The target is a gamma-glutamylcyclotransferase family protein from Salinisphaera shabanensis.

Target sequence: MHQVFVYGTLRPGGRNHHFMATATHLGAYTTPAAFTLLDTGPYPAALDEGKTALVGDVFTVDDDTFAALDRLEDYPVHYTRRKLATDYGDAWVYLWIAAQDPTWPVIDHGDWCRHMREHSDNS

Starting antibody Fv: VH: EVQLVESGGGLVQPGGSLRLSCAASGFTVDDYWIHWVRQAPGKGLEWVAYIAPGLNFPYYADSVKGRFTISADTSKNTAYLQMNSLRAEDTAVYYCARNPYQPPGTEIYFDYWGQGTLVTVSS VL: DIQMTQSPSSLSASVGDRVTITCRASQSIYNYLAWYQQKPGKAPKLLIYSASSLQSGVPSRFSGSRSGTDFTLTISSLQPEDFATYYCQQDNSVPWTFGQGTKVEIK

The predicted pose of the binder on its target:
Amino acid sequence: MHQVFVYGTLRPGGRNHHFMATATHLGAYTTPAAFTLLDTGPYPAALDEGKTALVGDVFTVDDDTFAALDRLEDYPVHYTRRKLATDYGDAWVYLWIAAQDPTWPVIDHGDWCRHMREHSDNS
Amino acid sequence: EVQLVESGGGLVQPGGSLRLSCAASGFTVDDYWIHWVRQAPGKGLEWVAYIAPGLNFPYYADSVKGRFTISADTSKNTAYLQMNSLRAEDTAVYYCARNPYQPPGTEIYFDYWGQGTLVTVSS
Amino acid sequence: DIQMTQSPSSLSASVGDRVTITCRASQSIYNYLAWYQQKPGKAPKLLIYSASSLQSGVPSRFSGSRSGTDFTLTISSLQPEDFATYYCQQDNSVPWTFGQGTKVEIK
């Protein structure tokens, strides 16, 4: 079993949340203000630097689910992962390490799901 | 040349079982997601299930969950749909289709389809 | 589940006409939409993915666009081989759902 913190499409209500179908939801969590959240278009990219707190959720997942998440995130090519302390214990977080597009908007409030709702209303 | 060939359809009574096969050639199933999509006579398209064979990660539509099992044998480059407890509303042409998975983030569209196999569930 | 509503249900047009088919999502799906062509007795064929990206090998007379939750497939100059039923499909959230189809008939 692994703990993972998800801040993007894997969150409840996100388009990829079905990958978490057998996972146990431990609860919501907001990170320290130590990241940058970018909008790549179809998914967010969090950088391991900056002043933004990431809004997300912590889950426990089995080995099969964890392997599927690594493939979905293209680990370790587009995303790396590291341990992050949370209220539920240490959890893996996926962090962007590939080339950045300078046109990607910054999501200052750190909440991808809120951002997608607001963006989709005015596309 | 990319091809998908379905087989195993036929006439079956309600409550019966059938196993469909989707034999792939021109690509390795481990590198793609394989879906089943069905079409009732004179009706539209309905997604049924998929498997990510390289991860052995299946997922099902609610209408078939608990009755159908999707699997793959990567050594035979073949996906399967085991259909149990069949009902009249399962009558359809069943297509297998591939999704050109492109990490990170997954768009779900079906770039190649088989020709389909007819399943008729009737007393 | 996300409902995909196509309009019109059917249409007739002449060779050379511009044809427009609309698909409306019941909620926001961003650009997560594909278009398929299906001829009688055949499997569907992918035309457009990601709302506007043309699949390899598909003629350039086909194009897709988005305005909010409304998606449009356009055939700029209809050809005899374009008579078929067209389906949209969303991939924003499971279950991935299709529109009910639009039948295009050549006059």

All structures and outcomes here are computed rather than measured, with each effect judged by comparing predicted interfaces.

The first variant carries light-chain Y32F, with residues numbered sequentially along each chain. This CDR-L1 tyrosine rests against target Arg15 and Pro42 and hydrogen-bonds to the Pro42 backbone. The variant is predicted to bind better and becomes the running best. Phenylalanine keeps the packing without the hydrogen bond, while light-chain Arg66 loses its packing against target Ser123. The ring seems to be what matters, and the hydroxyl may not repay the cost of shedding water.

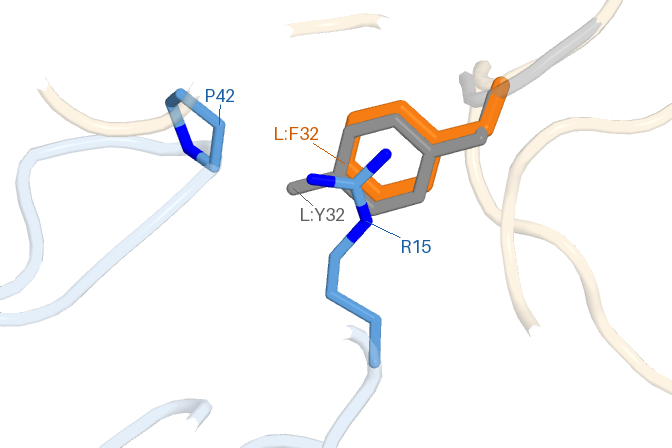
Light-chain Y32F beside target Arg15 and Pro42, with the old side chain gray, the new one orange and target residues blue. Each close-up shows one of several predicted models, with close polar atoms joined by dashes; a bond that most other predictions lack is treated as absent in the text.

Heavy-chain P103K replaces a CDR-H3 proline that lies against target Asp74. Predicted binding is far worse, so proline stays. The antibody can no longer be placed reliably, leaving no contacts to interpret. A lysine near an aspartate looks attractive, but proline's rigidity may be needed to shape the loop.

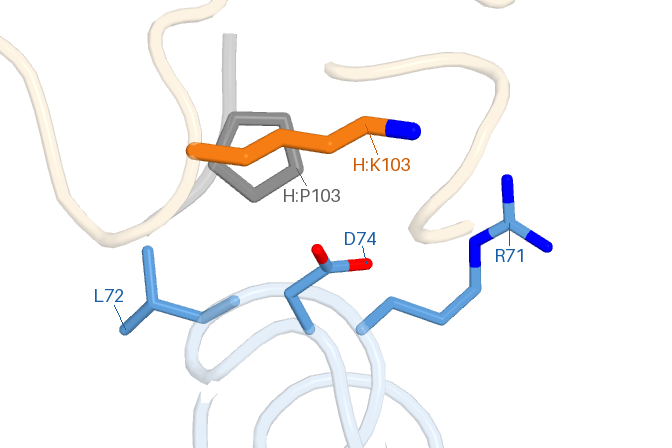
Heavy-chain P103K with target Arg71, Leu72 and Asp74.

Light-chain F32W enlarges the ring that meets target Arg15 and Pro42. This variant is predicted to bind worse and is dropped. Tryptophan touches the same residues, so the contacts do not explain the loss; perhaps the smaller ring fits more comfortably.

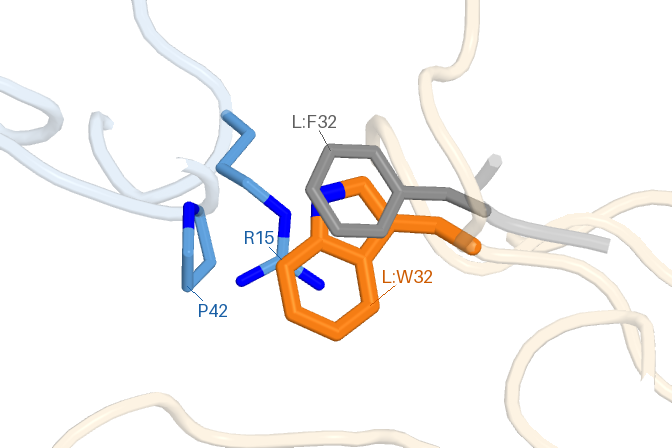
Light-chain F32W with target Arg15 and Pro42.

Also in CDR-L1, light-chain S28T adds a methyl group to a serine that grazes target Ser120. The prediction is for worse binding, and serine is kept. Threonine sits more fully against Ser120, but heavy-chain Tyr101 loses its hydrogen bond to the backbone of target Leu72. Closer contact here may disturb the fit elsewhere.

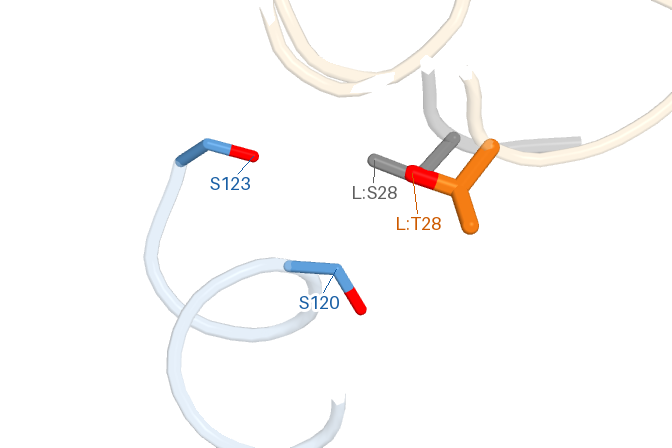
Light-chain S28T with target Ser120 and Ser123.

Heavy-chain P104Y alters a CDR-H3 proline nestled among target Tyr43, Glu73, His78 and Tyr79. It is predicted to bind worse, leaving the running best unchanged. Tyrosine keeps those neighbors, reaches target Asp74, and hydrogen-bonds to target His78 and, through its backbone, Asn16. Meanwhile, heavy-chain Leu55 and Phe57 come away from target Ala68. The added contacts probably cannot offset the strain of a bulkier residue or the loss of proline's stiffness.

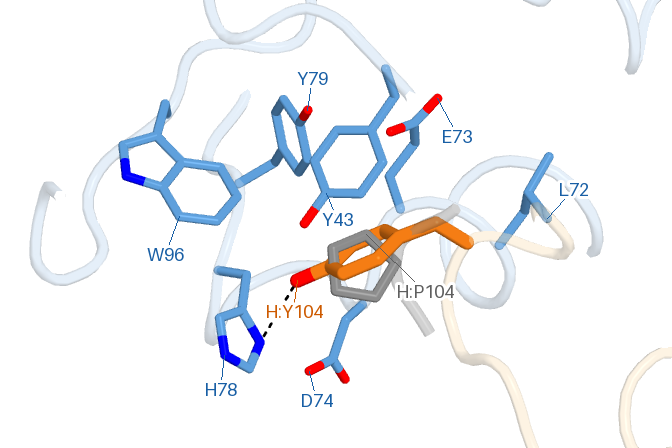
Heavy-chain P104Y among target Tyr43, Glu73, Asp74, His78 and Tyr79.

Light-chain S28R puts a long, positive side chain where serine skims target Ser120. The variant is predicted to bind worse and is set aside. Arginine only brushes target Arg117, Ser120 and Asp121, forming no salt bridge, although light-chain Arg66 now meets Asp121. Together with the threonine result, this suggests that extra bulk is unhelpful here.

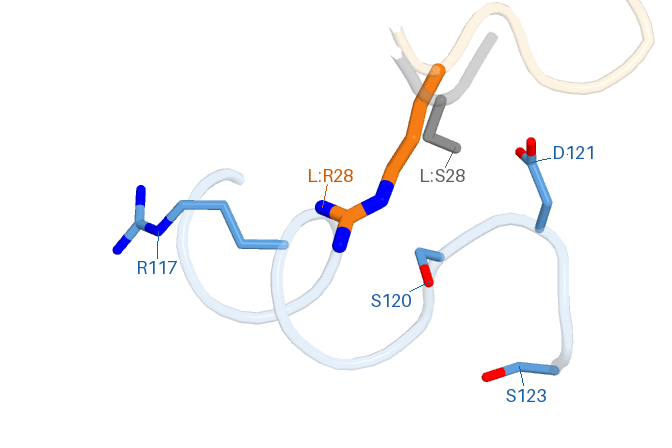
Light-chain S28R with target Arg117, Ser120, Asp121 and Ser123.

Heavy-chain G105F gives a ring to a CDR-H3 position that has only faint contact with target Tyr43 and Leu72. Binding is predicted to be better, and the swap joins the running best. Phenylalanine lies against target Arg15, Pro42 and Tyr43, plausibly covering surface that glycine left open. Nearby, heavy-chain Leu55 gains contact with target Leu72 and heavy-chain Phe57 trades target Ala68 for His18, while the backbone of heavy-chain Asp30 loses its hydrogen bond to target Arg71.

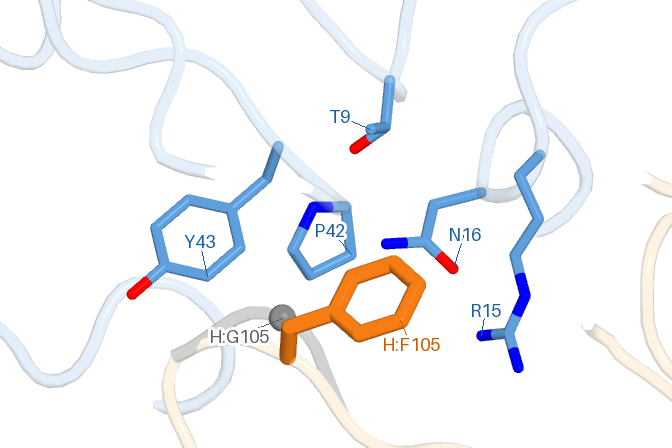
Heavy-chain G105F with target Arg15, Pro42 and Tyr43.

Heavy-chain Y101F removes the hydroxyl from a CDR-H3 tyrosine that hydrogen-bonds to the backbone of target Arg71. The resulting design is predicted to bind better and takes over as the running best. Phenylalanine makes only glancing contact with target Arg71 and Leu72, and light-chain Ser28 settles against target Ser120. These contacts explain little, though releasing the hydrogen bond may let the antibody seat itself more easily.

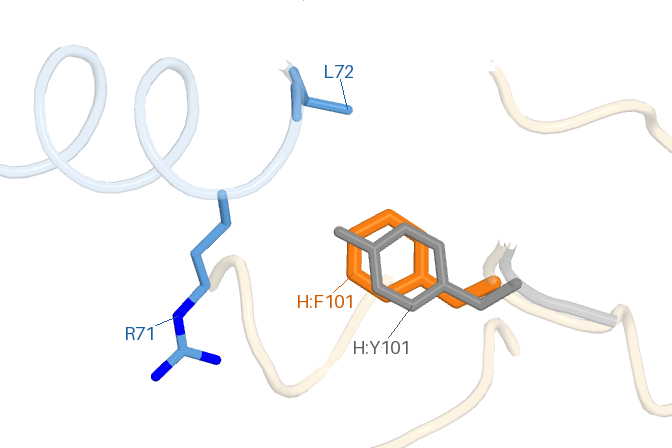
Heavy-chain Y101F with target Arg71 and Leu72.

Heavy-chain P104I/F105Q changes both the proline among target Tyr43, Glu73, His78 and Tyr79 and the ring against target Arg15, Pro42 and Tyr43. The pair is predicted to bind far worse, and neither swap is kept. Isoleucine retains the proline's partners and adds target Asp74 and a backbone hydrogen bond with target Leu72, but glutamine lacks the contact with Arg15. Lost rigidity and lost aromatic surface could both contribute, and this variant cannot separate them.

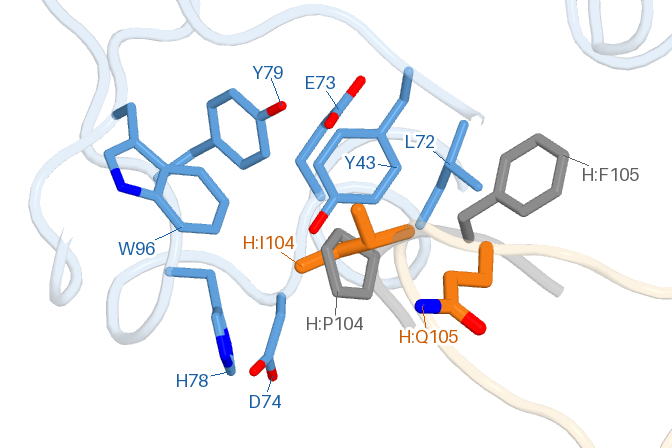
Heavy-chain P104I/F105Q with target Tyr43, Leu72, Glu73, Asp74, His78 and Tyr79.

Heavy-chain E107G strips the side chain from a CDR-H3 glutamate that just reaches target Arg15. Predicted binding becomes far worse, so glutamate remains. Glycine is similarly marginal to Arg15, but heavy-chain Trp33 and Leu55 lose target Leu72, and the backbone of heavy-chain Gly54 loses its hydrogen bond to target Arg71. Glycine may loosen the loop, and it also removes a charge that could attract Arg15 from a distance.

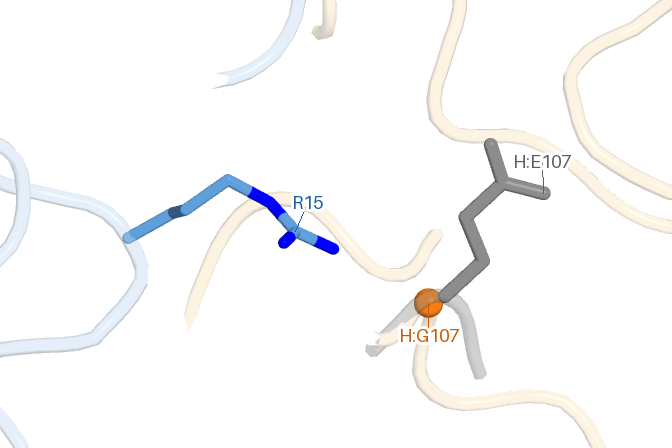
Heavy-chain E107G with target Arg15.

Heavy-chain Q102T shortens a CDR-H3 residue that has no lasting contact with the target. The variant is predicted to bind about as well as the running best, which keeps its glutamine. Threonine finds no partner either, which probably explains the indifference.

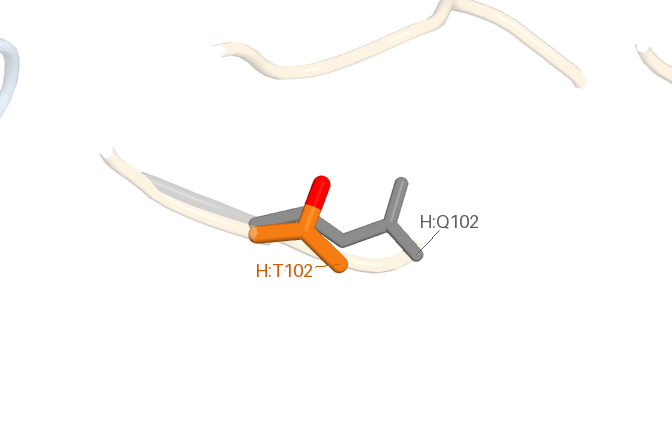
Heavy-chain Q102T, with no target residue near enough to be drawn.

Heavy-chain F105D puts a short acid in place of the ring that covers target Arg15, Pro42 and Tyr43. It is predicted to bind worse and is discarded. Aspartate hardly reaches Pro42 and Tyr43 and forms no salt bridge with Arg15. In line with the glycine and glutamine designs, this patch appears to prefer a broad nonpolar surface.

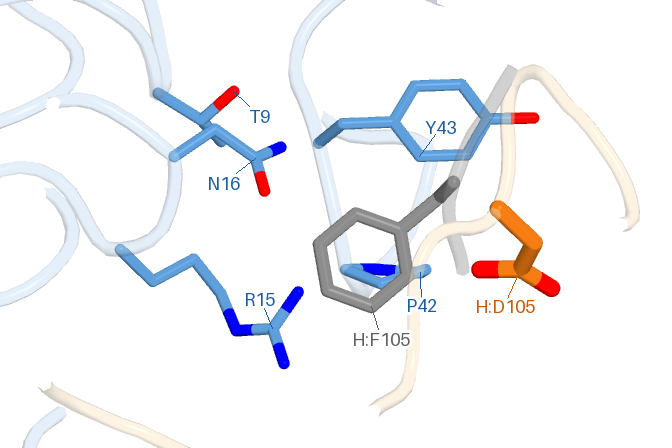
Heavy-chain F105D with target Arg15, Pro42 and Tyr43.

Heavy-chain F57W/I108Q enlarges a CDR-H2 ring that sits against target His18 and Phe19, and replaces a CDR-H3 isoleucine that grazes target Arg15. Far worse binding is predicted, and both swaps are dropped. Tryptophan keeps Phe19 but exchanges His18 for target Ala68, glutamine makes no consistent target contact, and heavy-chain Phe105 gives way to light-chain Phe32 at Arg15. The cause could be an oversized ring, a less well supported CDR-H3, or both.

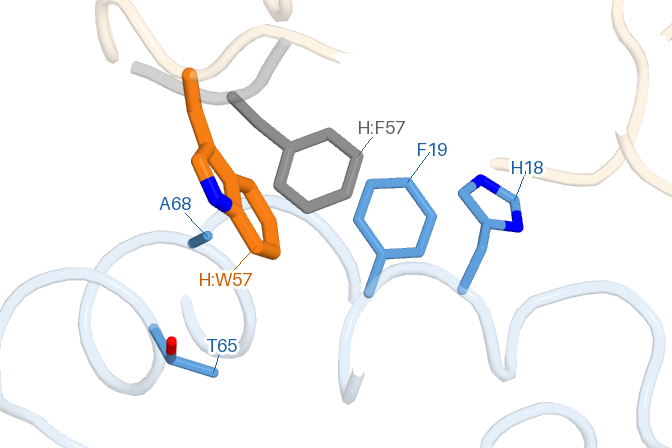
Heavy-chain F57W with target His18, Phe19, Thr65 and Ala68.

Heavy-chain F101K introduces a positive charge where phenylalanine lightly meets target Arg71 and Leu72. This design is predicted to bind far worse, so the ring stays. Lysine finds no stable partner, and the antibody moves on the target, with heavy-chain Trp33 and Leu55 leaving Leu72 and heavy-chain Gly54 losing its bond to Arg71. The ring may brace this region despite its slight contact, and lysine may be repelled by Arg71.

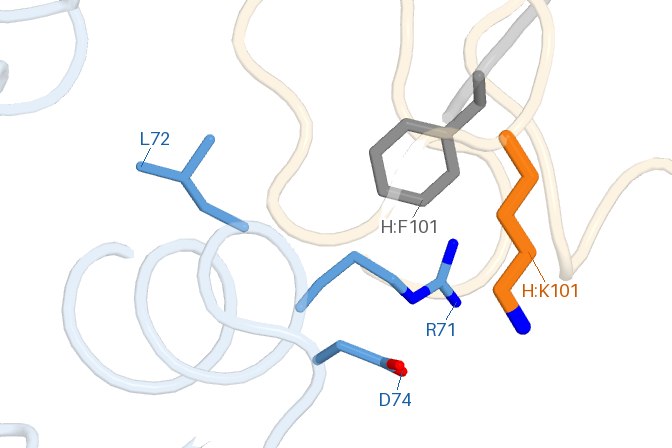
Heavy-chain F101K with target Arg71, Leu72 and Asp74.

The variant P58S/N92D changes heavy-chain Pro58 in CDR-H2, which has no regular target contact, and light-chain Asn92 in CDR-L3, which brushes target Arg15. It is predicted to bind better, and both swaps enter the running best. Serine still has no partner, and aspartate still only brushes Arg15. Light-chain Tyr30, however, leaves target Met116 and Ser120 for Gly41 and Pro42, and light-chain Ser28 loses a hydrogen bond to the Ser120 backbone. Extra negative charge near Arg15 or a more relaxed CDR-H2 might help, but neither swap can be credited alone.

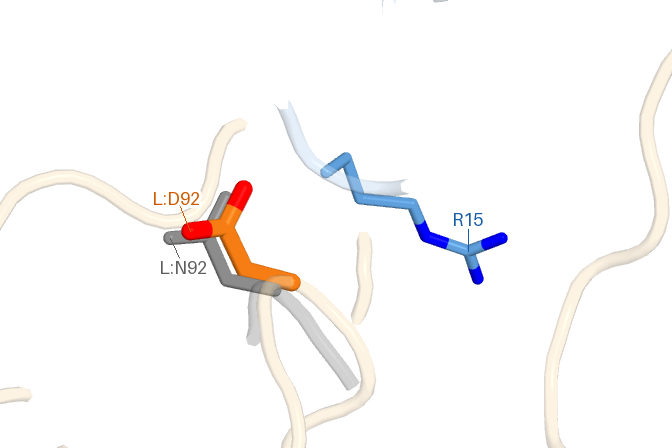
Light-chain N92D with target Arg15.

Heavy-chain F57H places a smaller, more polar ring where phenylalanine spans target His18 and Phe19. The variant is predicted to bind far worse and is not kept. Histidine holds only Phe19, and although heavy-chain Asn56 gains a hydrogen bond to target Asp64, heavy-chain Trp33 and Leu55 lose target Leu72 and heavy-chain Phe105 loses target Arg15. Since tryptophan also lost His18, phenylalanine's size and nonpolar character seem to suit this spot.

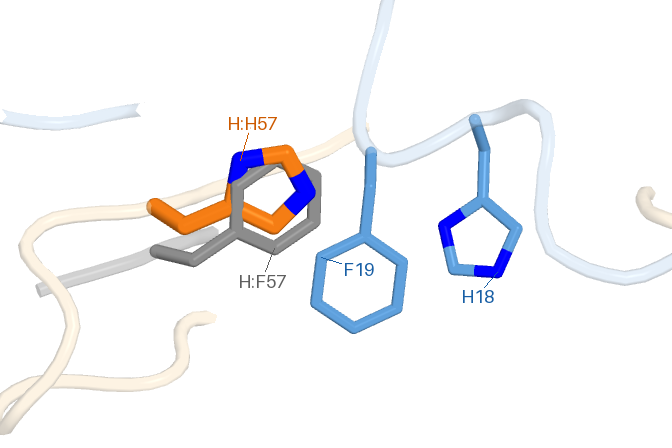
Heavy-chain F57H with target His18 and Phe19.

The best design overall combines heavy-chain P58S/Y101F/G105F with light-chain Y32F/N92D. It is predicted to bind far better than the starting antibody, and its interface is modelled with confidence.

Final sequence: VH: EVQLVESGGGLVQPGGSLRLSCAASGFTVDDYWIHWVRQAPGKGLEWVAYIAPGLNFSYYADSVKGRFTISADTSKNTAYLQMNSLRAEDTAVYYCARNPFQPPFTEIYFDYWGQGTLVTVSS VL: DIQMTQSPSSLSASVGDRVTITCRASQSIYNFLAWYQQKPGKAPKLLIYSASSLQSGVPSRFSGSRSGTDFTLTISSLQPEDFATYYCQQDDSVPWTFGQGTKVEIK

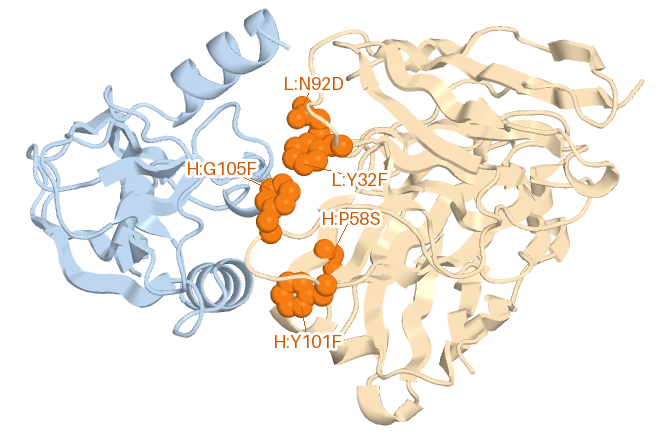
The whole final complex, with the target pale blue, the binder pale orange and side chains that differ from the start as orange spheres.

Against this target, the predictions favor a firmly shaped CDR-H3 bearing nonpolar rings. That means heavy-chain Pro103 against target Asp74, and heavy-chain Pro104 among target Tyr43, Glu73, His78, Tyr79 and Trp96. Phenylalanine is preferred at heavy-chain 101 beside target Arg71, at heavy-chain 105 over target Arg15, Pro42 and Tyr43, and, outside that loop, at light-chain 32 on target Pro42 and heavy-chain 57 on target His18 and Phe19.

The favored design also keeps acids near target Arg15: light-chain Asp91 forms the salt bridge, with heavy-chain Glu107 and light-chain Asp92 close by. Heavy-chain Trp33 and Leu55 cover target Leu72, while heavy-chain Tyr50 and Tyr59 and light-chain Val94 and Trp96 surround target His18, though these packing residues and Asp91 go untested.

The predictions discourage replacing the heavy-chain prolines at 103 and 104, putting glycine at heavy-chain 107, exchanging the phenylalanines for polar or charged residues, and adding bulk at light-chain 28 or 32. An extra hydrogen bond is not enough to recommend a swap, since here a well-fitted plain ring is repeatedly predicted to bind better.